Engineer: The target is 8-oxo-dGTP diphosphatase: MFMKEVFVMQRVTNCIVIENNHILLLKKPRRGWYAIPGGKMEPGETIQESVVREYWEETALTLENPKLSGVFTFSMYDNDQLETEWMMFTFKATSYQGELTEHCDEGELEWVPIDHIHSLPMAEGDHKIYEYILSASSPVSGAFSYTNEFELIDCRMNDEV

The starting design is a 63-residue minibinder: MTDEEIEETLEKMKDLAYHSDSEEAEKEIRSLAKILEENVDGLEIKVVWQGFYGFYLEININN

A model of the two together, with the target as the first chain:
């Protein structure tokens, strides 16, 4: 049996959709954490193609004119050893077509008031992502380091790009 | 295990890792990884949960 060593930097796209001062979030069964709807980029896609496809797959909504708003690197450590890294490209959109699905296999879709996001359970770095993306006029970038239990070790945010 | 069964198990594990992020999926992925390691000499599989975007699989064969 042959086994090639597979080294692929995971690339994730997601989108913050804002409507009526609410954001559509996905409450995941694991840990009860809230996440921005999205998923893994497929080979050959642009990041915009990926986010439109993933968002539709999870929500049944077709994003209109999503704008890249954040680029983030995530690093995960086990006992101070780098275990894996991935990148996340976060878009923002204020319009879409279609109607929200009644069922999502990934979890529960909820429109959440923006001023309630700070109190929701999620990875600690995600709170910073919302803060920066919602207040910025151009894309931001940053890096987040986590333990393998998703405890935030470090966070660096760069100037707007 | 036959070569065909090994390939089918590997593809099932990869598919779960790509499409799932749950604790239940993690248990199944780790179980499939163990089966593969027990049946393929030198095979080592590391399974890493990457939050809500699935699992990273590091698949190596040690000479």
């Amino acid at each position: 049996m042959f086994m090639k060593e597979v080294f692929v930097m995971q690339r994730v796209t997601n989108c913050i959709v804002i409507e009526n001062n609410h954001i559509l979030l996905l409450k995941k069964p694991r840990r009860g954490w809230y996440a921005i709807p999205g998923g893994k980029m497929e080979p050959g896609e642009t990041i915009q193609e990926s986010v439109v496809r993933e968002y539709w797959e999870e929500t049944a909504l077709t994003l209109e004119n999503p704008k890249l708003s954040g680029v983030f690197t995530f690093s995960m450590y086990d006992n101070d050893q780098l275990e894996t890294e991935w990148m996340m490209f976060t878009f923002k959109a204020t319009s879409y077509q279609g109607e929200l699905t009644e069922h999502c296999d990934e979890g529960e879709l909820e429109w959440v008031p923006i001023d309630h996001i700070h109190s929701l359970p999620m990875a600690e770095g995600d709170h910073k992502i919302y803060e920066y993306i919602l207040s910025a006029s151009s894309p931001v970038s940053g890096a987040f380091s986590y333990t393998n239990e998703f405890e935030l070790i470090d966070c660096r945010m760069n100037d707007e790009v | 295990m036959t070569d065909e069964e090994i390939e089918e198990t590997l593809e099932k594990m990869k598919d779960l890792a790509y499409h799932s992020d749950s604790e239940e999926a993690e248990k199944e992925i780790r179980s499939l990884a163990k089966i593969l390691e027990e049946n393929v000499d030198g095979l080592e599989i590391k399974v890493v949960w990457q939050g809500f975007y699935g699992f990273y699989l590091e698949i190596n064969i040690n000479n």

Where do they meet?

Analyst: On a set of target strands and loops. The binder's Phe52 and Tyr53 project from a loop, the first against the target's Lys28, Trp33 and Ala35, the second against its Val12, Asn14 and Met88. The binder's helices reach the target's Lys40 and Arg30. Both the structures and the binding outcomes here are predictions from modeled complexes, with nothing measured.

Engineer: The first variant is Asp3Glu/Glu58Asn, in the binder's first helix and second strand. Neither original residue has a steady target contact. What happens?

Analyst: Predicted affinity increases, so both substitutions are kept. Neither new residue makes a steady contact, but binder Lys46 gains a salt bridge to target Asp78. Removing a negative charge near target Glu83 may help, though the two effects can't be separated.

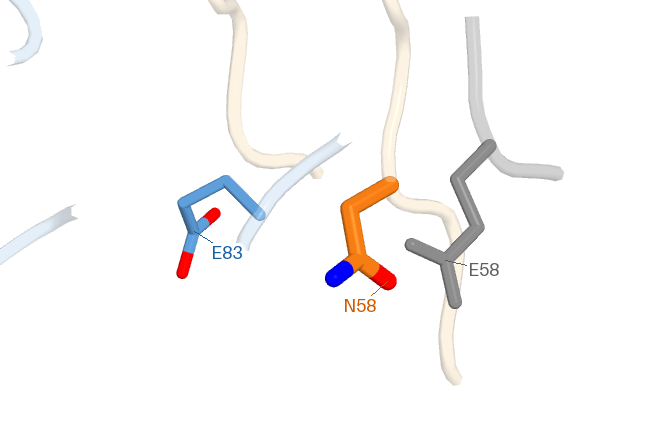
Glu58Asn near target Glu83, with the old side chain gray, the new one orange and target residues blue. The close-ups each come from a single predicted structure, whose polar contacts are dashed; the text follows the consensus of the predictions, so the two can differ.

Engineer: What about Ala17Arg/Asn58Leu? Ala17, in the first helix, only grazes target Lys40, and Asn58 has no steady partner.

Analyst: The calculation strongly disfavors it. No reliable pose emerges, so there are no contacts to explain why.

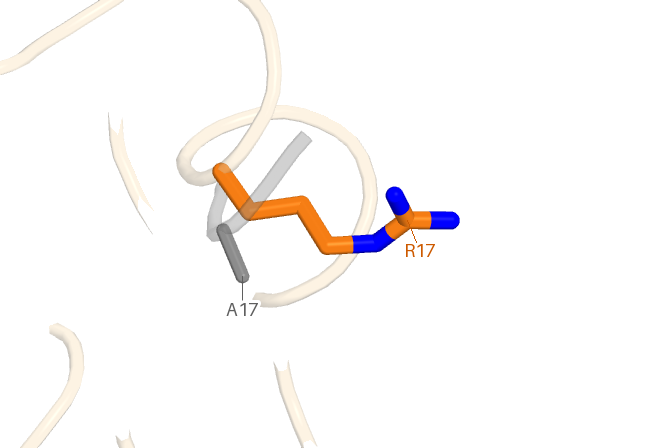
Ala17Arg, with no target residue close enough to show.

Engineer: Consider Tyr53Arg/Tyr56Leu. Tyr53 packs against target Val12 and Gly39 and hydrogen-bonds to Asn14, while Tyr56, on the second strand, rests on target Thr84.

Analyst: Predicted binding is reduced. Leu56 still meets Thr84, and Arg53 touches target Val12 and Trp86 but loses the Asn14 bond, a possible cause.

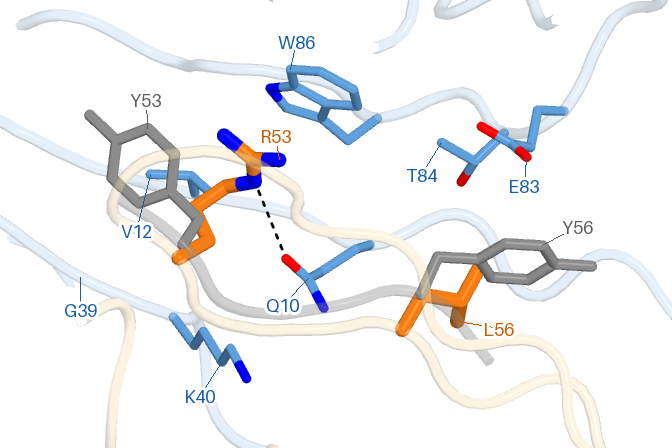
Tyr53Arg/Tyr56Leu with target Val12, Lys40, Thr84 and Trp86.

Engineer: And Glu26Asp/Gln50Arg? Glu26, in the second helix, forms a salt bridge with target Arg30. Gln50, in the loop, hydrogen-bonds to target Thr84 and lies against Trp86.

Analyst: Predicted affinity is essentially unchanged, and the pair isn't adopted. Both replacements preserve those contacts, which probably explains the tie.

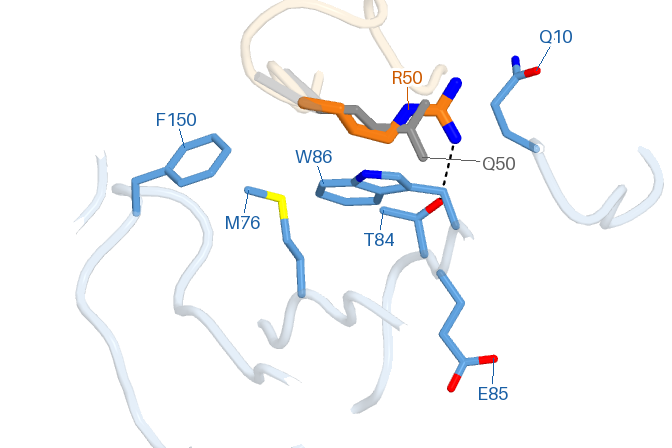
Gln50Arg with target Gln10, Thr84 and Trp86.

Engineer: How does Val48Ile/Phe52Gly/Tyr56Asp fare? Val48, on the first strand, skims target Met76, Glu83 and Asn148. Phe52 lies against target Lys28, Trp33 and Ala35, and Tyr56 against Thr84.

Analyst: It is predicted to bind more tightly and becomes the best design so far. The larger Ile48 reaches target Met76, Glu83 and Thr84. Gly52 makes a backbone hydrogen bond to target Lys28, and Asp56 hydrogen-bonds to Gln10 and Thr84. Binder Tyr18 and His19 also gain bonds to the target's Met41 backbone and Glu42, respectively. Together these may outweigh the lost aromatic packing, but no single substitution can be credited.

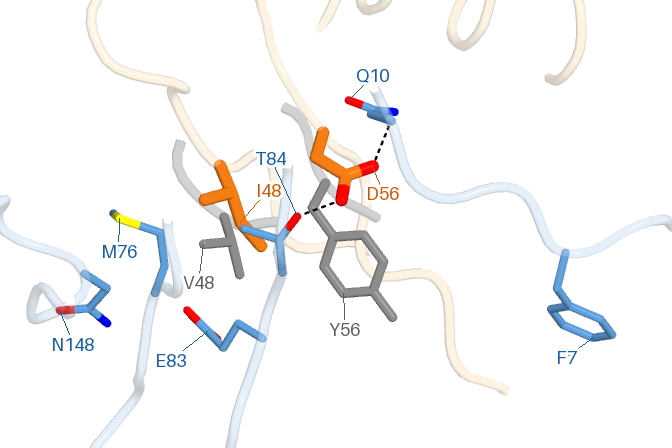
Val48Ile and Tyr56Asp with target Gln10, Met76, Glu83 and Thr84.

Engineer: What does Ile61Gln do? That second-strand isoleucine has no steady contact.

Analyst: Predicted binding stays about level, so Ile61 remains. Gln61 touches target Met3, apparently to little effect.

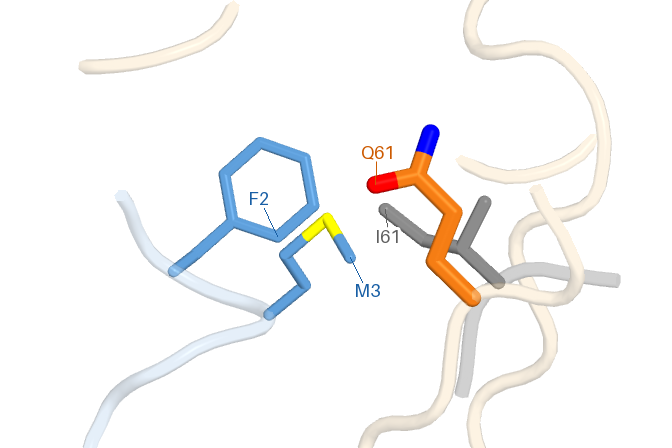
Ile61Gln beside target Phe2 and Met3.

Engineer: Take Tyr53Asp/Phe55Trp. Tyr53 now sits against target Val12, Gly38 and Met88, hydrogen-bonding to Asn14 and the Ile36 backbone. Phe55, on the second strand, bonds through its backbone to target Lys40.

Analyst: Predicted affinity decreases. Trp55 keeps the backbone bond. Asp53 bonds to target Trp86 but gives up Asn14, Ile36 and Met88, perhaps because it is too short to span the pocket.

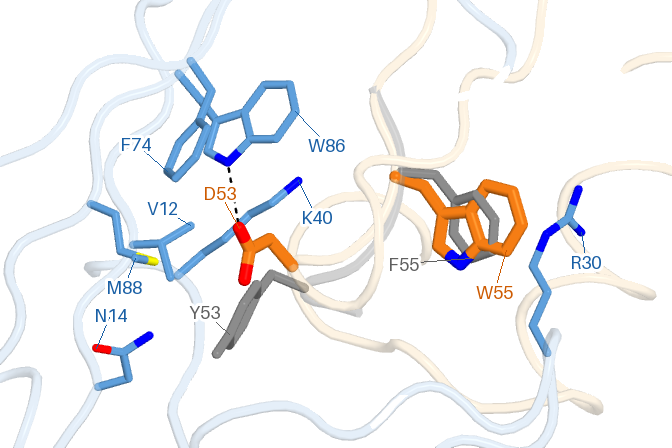
Tyr53Asp/Phe55Trp with target Val12, Asn14, Lys40 and Trp86.

Engineer: And Gly51Asn/Asp56Leu? Gly51, in the loop, brushes target Phe150, while Asp56 hydrogen-bonds to target Gln10 and Thr84.

Analyst: This variant is predicted to bind more weakly, and the pose shifts. Asn51 meets target Trp33 and Phe150. Leu56 packs against Gln10, Thr84 and Trp86, but its side chain can't hydrogen-bond. Binder Tyr18 and His19 also lose their bonds to target Met41 and Glu42, respectively. The added packing seems not to repay those losses.

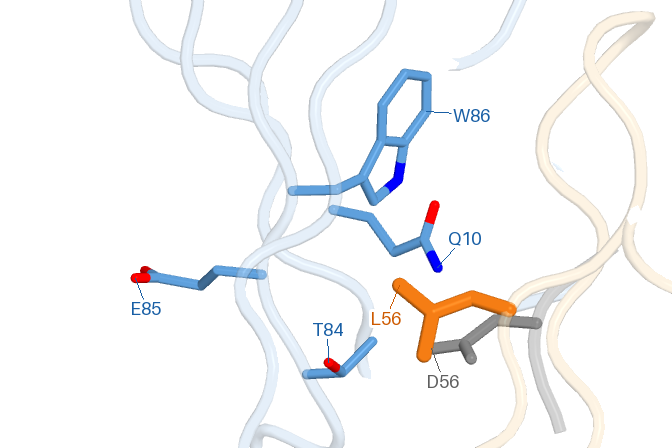
Asp56Leu with target Gln10, Thr84 and Trp86.

Engineer: What about Arg30Lys? The binder's Arg30, in its second helix, lies close to the target's own Arg30.

Analyst: The calculation favors it, and it is carried forward. Lys30 has no steady target contact, and binder Ala17 gains a backbone hydrogen bond to target Lys40. Lysine is still positive, so the likely benefit is that the like charges no longer sit so close.

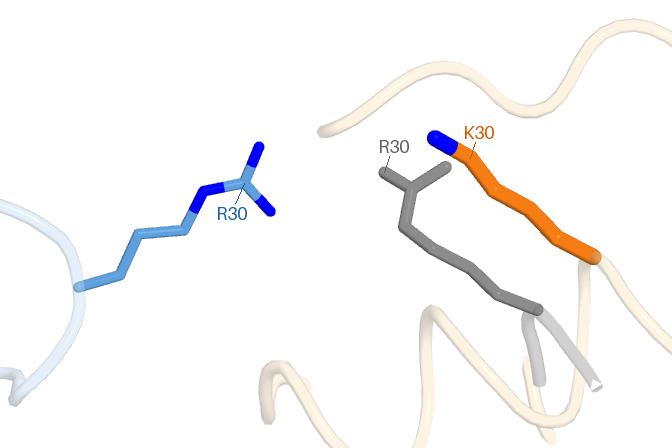
Binder Arg30Lys near target Arg30.

Engineer: Then Tyr18Ser, in the first helix? The tyrosine packs against target Gln10 and Lys40 and hydrogen-bonds to the Met41 backbone.

Analyst: Predicted binding is reduced. Ser18 hardly reaches Lys40. Binder His19, Asp21 and Lys46 also lose their links to target Glu42, Lys28 and Asp78, respectively, suggesting that the tyrosine steadies the wider interface.

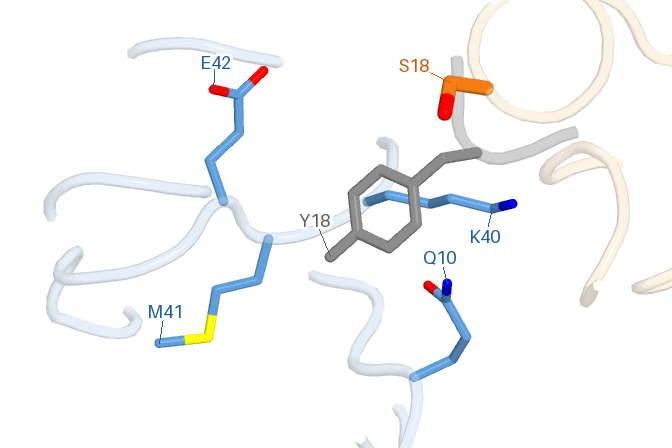
Tyr18Ser with target Gln10, Lys40, Met41 and Glu42.

Engineer: How about Leu43Phe/Gln50Glu? Leu43, on the first strand, grazes target Met3. Gln50 now hydrogen-bonds to target Gln10 and Lys40 and rests on Trp86.

Analyst: It is disfavored by the calculation, although Phe43 meets target Phe2 and Glu50 forms a salt bridge with Lys40. The Gln10 bond disappears, but the contacts don't clearly explain the drop.

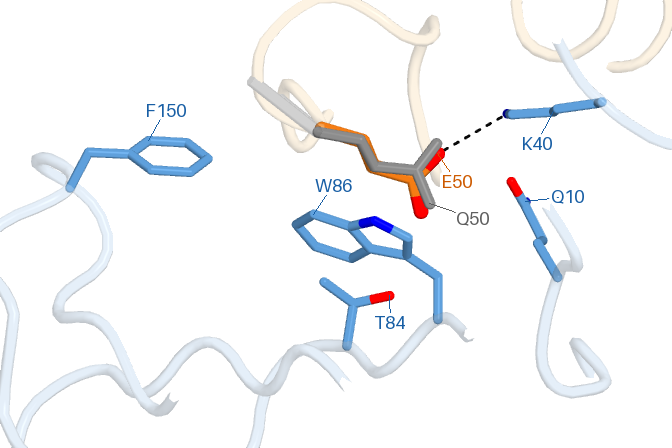
Gln50Glu with target Gln10, Lys40 and Trp86.

Engineer: And Tyr18Glu/Phe55Tyr? Tyr18 contacts target Gln10, Lys40 and Met41, and Phe55 has its backbone bond to Lys40.

Analyst: Predicted affinity decreases sharply. Tyr55 adds a hydrogen bond to target Arg30, but Glu18 scarcely meets Lys40, and the same three links vanish as with serine. Losing the ring probably contributes, though Tyr55 may share the blame.

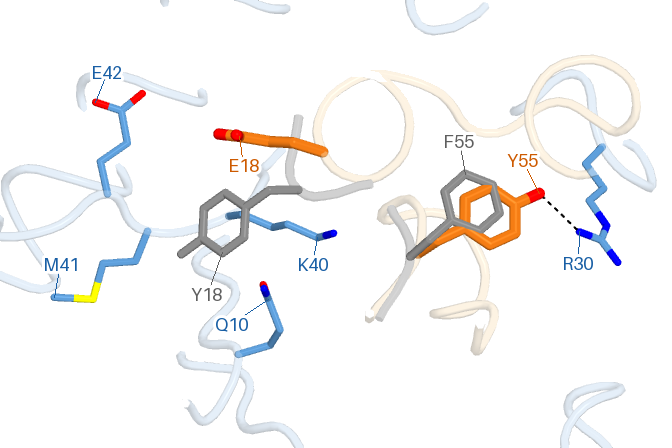
Tyr18Glu/Phe55Tyr with target Gln10, Arg30, Lys40 and Met41.

Engineer: What does Glu7Leu do? This first-helix glutamate has no steady target partner.

Analyst: The variant is predicted to bind more weakly. Leu7 has no partner either, so the contacts offer no explanation.

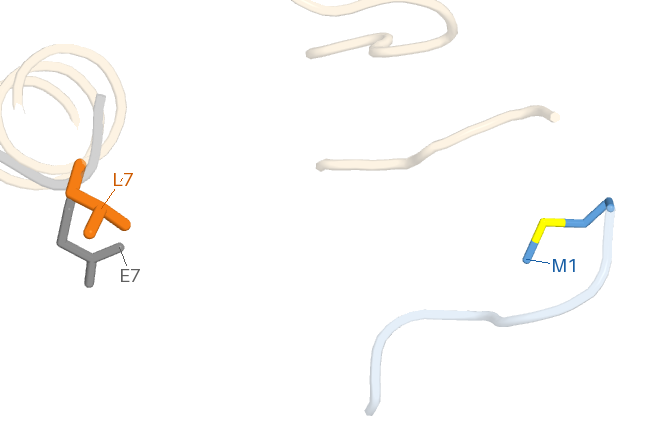
Glu7Leu near target Met1.

Engineer: Consider Ile6Leu/Glu26Val/Tyr53Leu. Ile6, in the first helix, has no steady contact, Glu26 pairs with target Arg30, and Tyr53 occupies the pocket at target Asn14.

Analyst: Predicted binding is greatly reduced. Leu6 stays out of contact, and Val26 loses the salt bridge, though binder Glu23 forms one instead. Leu53 touches target Val12 and Trp86 without either of the tyrosine's hydrogen bonds, so a hydrophobic side chain alone may not suffice.

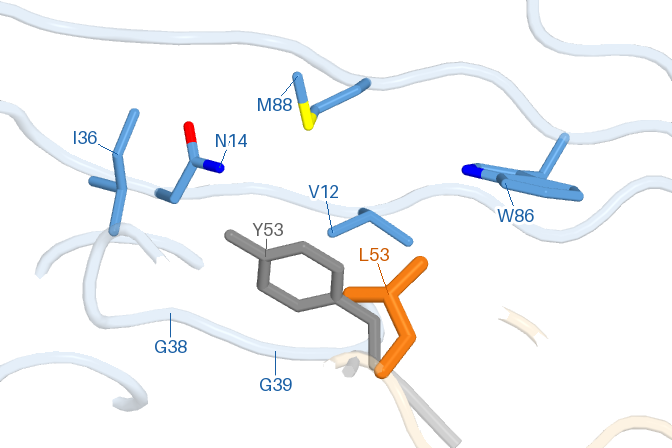
Tyr53Leu with target Val12, Asn14, Ile36 and Trp86.

Engineer: And Leu43Asp, at the leucine that skims target Met3?

Analyst: Predicted affinity decreases. Asp43 makes no steady contact, and binder Tyr18, His19 and Lys46 each lose one. Aspartate suits strands poorly, so it may unsettle the binder's fold.

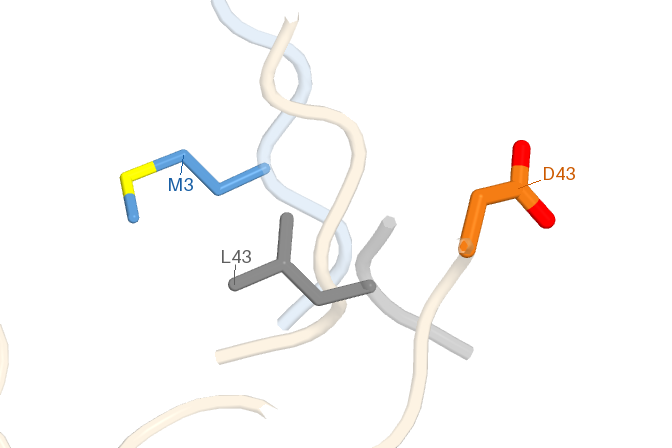
Leu43Asp near target Met3.

Engineer: What about Glu26Phe/Tyr53Ile? Again the originals hold the salt bridge to target Arg30 and the bonds to Asn14 and Ile36.

Analyst: This pair is predicted to bind far more weakly. Phe26 lies against Arg30, while binder Glu23 takes over the salt bridge. Ile53 touches target Val12, Lys40 and Trp86, but it has no hydroxyl, and the missing pocket bonds are a plausible cause.

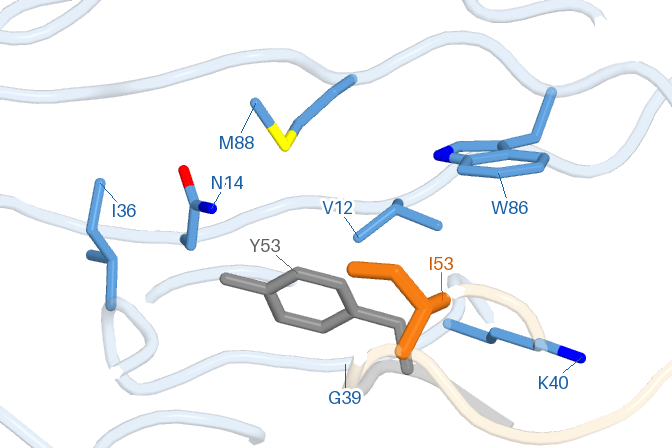
Tyr53Ile with target Val12, Asn14, Lys40 and Trp86.

Engineer: How does Trp49Gln/Gln50Trp fare? Trp49, on the first strand, packs against target Arg30, Arg31, Trp33 and Phe150. Gln50 bonds to target Gln10 and Lys40.

Analyst: It is heavily disfavored by the calculation. Gln49 retains only Arg30, now with a hydrogen bond. Trp50 meets target Met76, Trp86 and Phe150 but loses both of the glutamine's bonds. The ring apparently can't do the same job one position along.

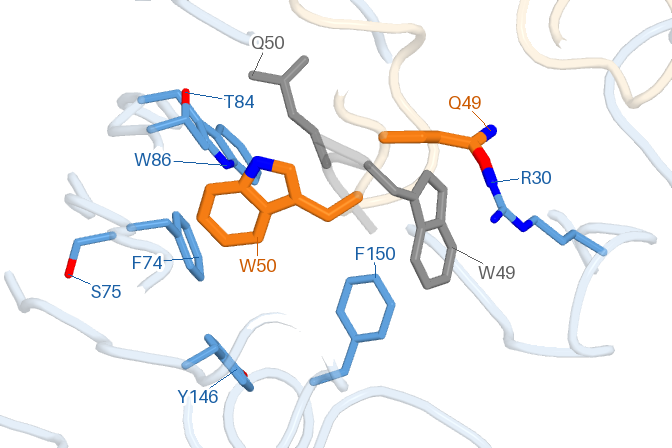
Trp49Gln/Gln50Trp with target Arg30, Trp86 and Phe150.

Engineer: And Leu10Met/Tyr53Arg? Leu10, in the first helix, brushes target Met3, and Tyr53 lies among target Val12, Asn14 and Met88.

Analyst: Predicted affinity falls steeply. Met10 touches target Phe2. Arg53 reaches target Phe74 and Met88 and forms a salt bridge with Asp126, which seems a poor exchange for the tyrosine's hydrogen bonds.

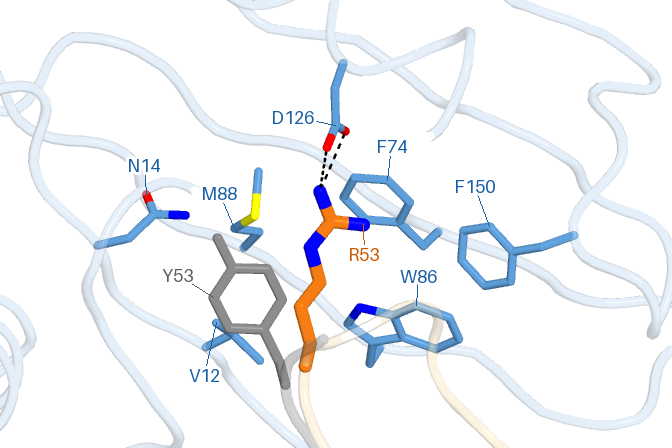
Tyr53Arg with target Asn14, Phe74, Met88 and Asp126.

Engineer: What about Tyr53Ala/Ile59His? Tyr53 has those same pocket contacts, and Ile59, on the second strand, rests on target Met3.

Analyst: Predicted binding is much reduced. His59 keeps the Met3 contact, while Ala53 touches only target Trp86, probably leaving the pocket largely empty.

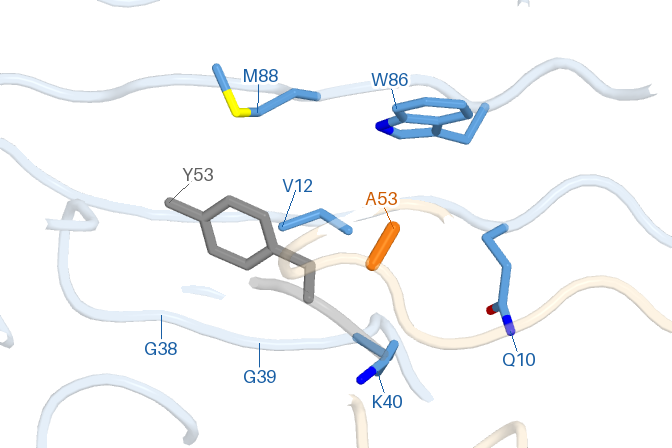
Tyr53Ala with target Val12, Gly38, Trp86 and Met88.

Engineer: Which design comes out best overall?

Analyst: The one carrying Asp3Glu/Arg30Lys/Val48Ile/Phe52Gly/Tyr56Asp/Glu58Asn. It is predicted to bind far more tightly than the start, and its modeled interface is confident.

Its sequence is: MTEEEIEETLEKMKDLAYHSDSEEAEKEIKSLAKILEENVDGLEIKVIWQGGYGFDLNININN

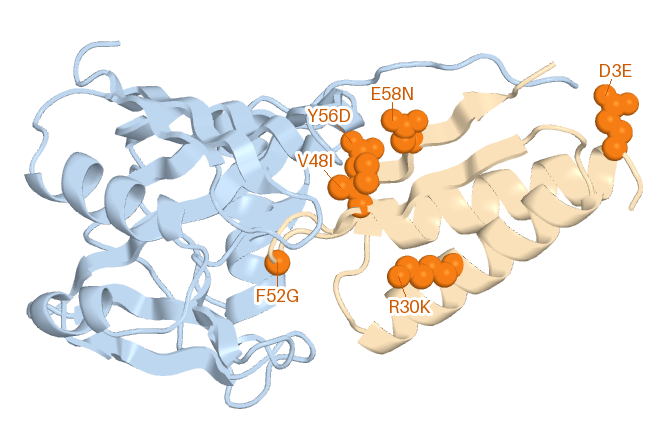
The final complex, with the target pale blue, the binder pale orange and the side chains that differ from the start as orange spheres.

Engineer: So what does this target want from a binder?

Analyst: The predictions favor aromatic residues at three binder positions. Tyr53 combines packing against target Val12 and Met88 with hydrogen bonds to Asn14 and the Ile36 backbone. Every variant replacing it is disfavored, though each carries other substitutions too. Tyr18 supports the contacts around target Gln10, Lys40 and Met41. Trp49 covers target Arg30, Trp33 and Phe150, although it is only changed alongside position 50.

Around these, they favor hydrophobic Ile48 against target Met76, Gly52 beside Lys28 and polar Asp56 at Gln10 and Thr84, supported as a set. Gln50 adds hydrogen bonds, while binder Asp21, Glu26 and Lys46 face opposite charges at target Lys28, Arg30 and Asp78, respectively.

They argue against arginine at binder position 30, aspartate at 43 and leucine at 7, and against trading the tyrosines' rings and hydrogen bonds for small, charged or purely aliphatic side chains.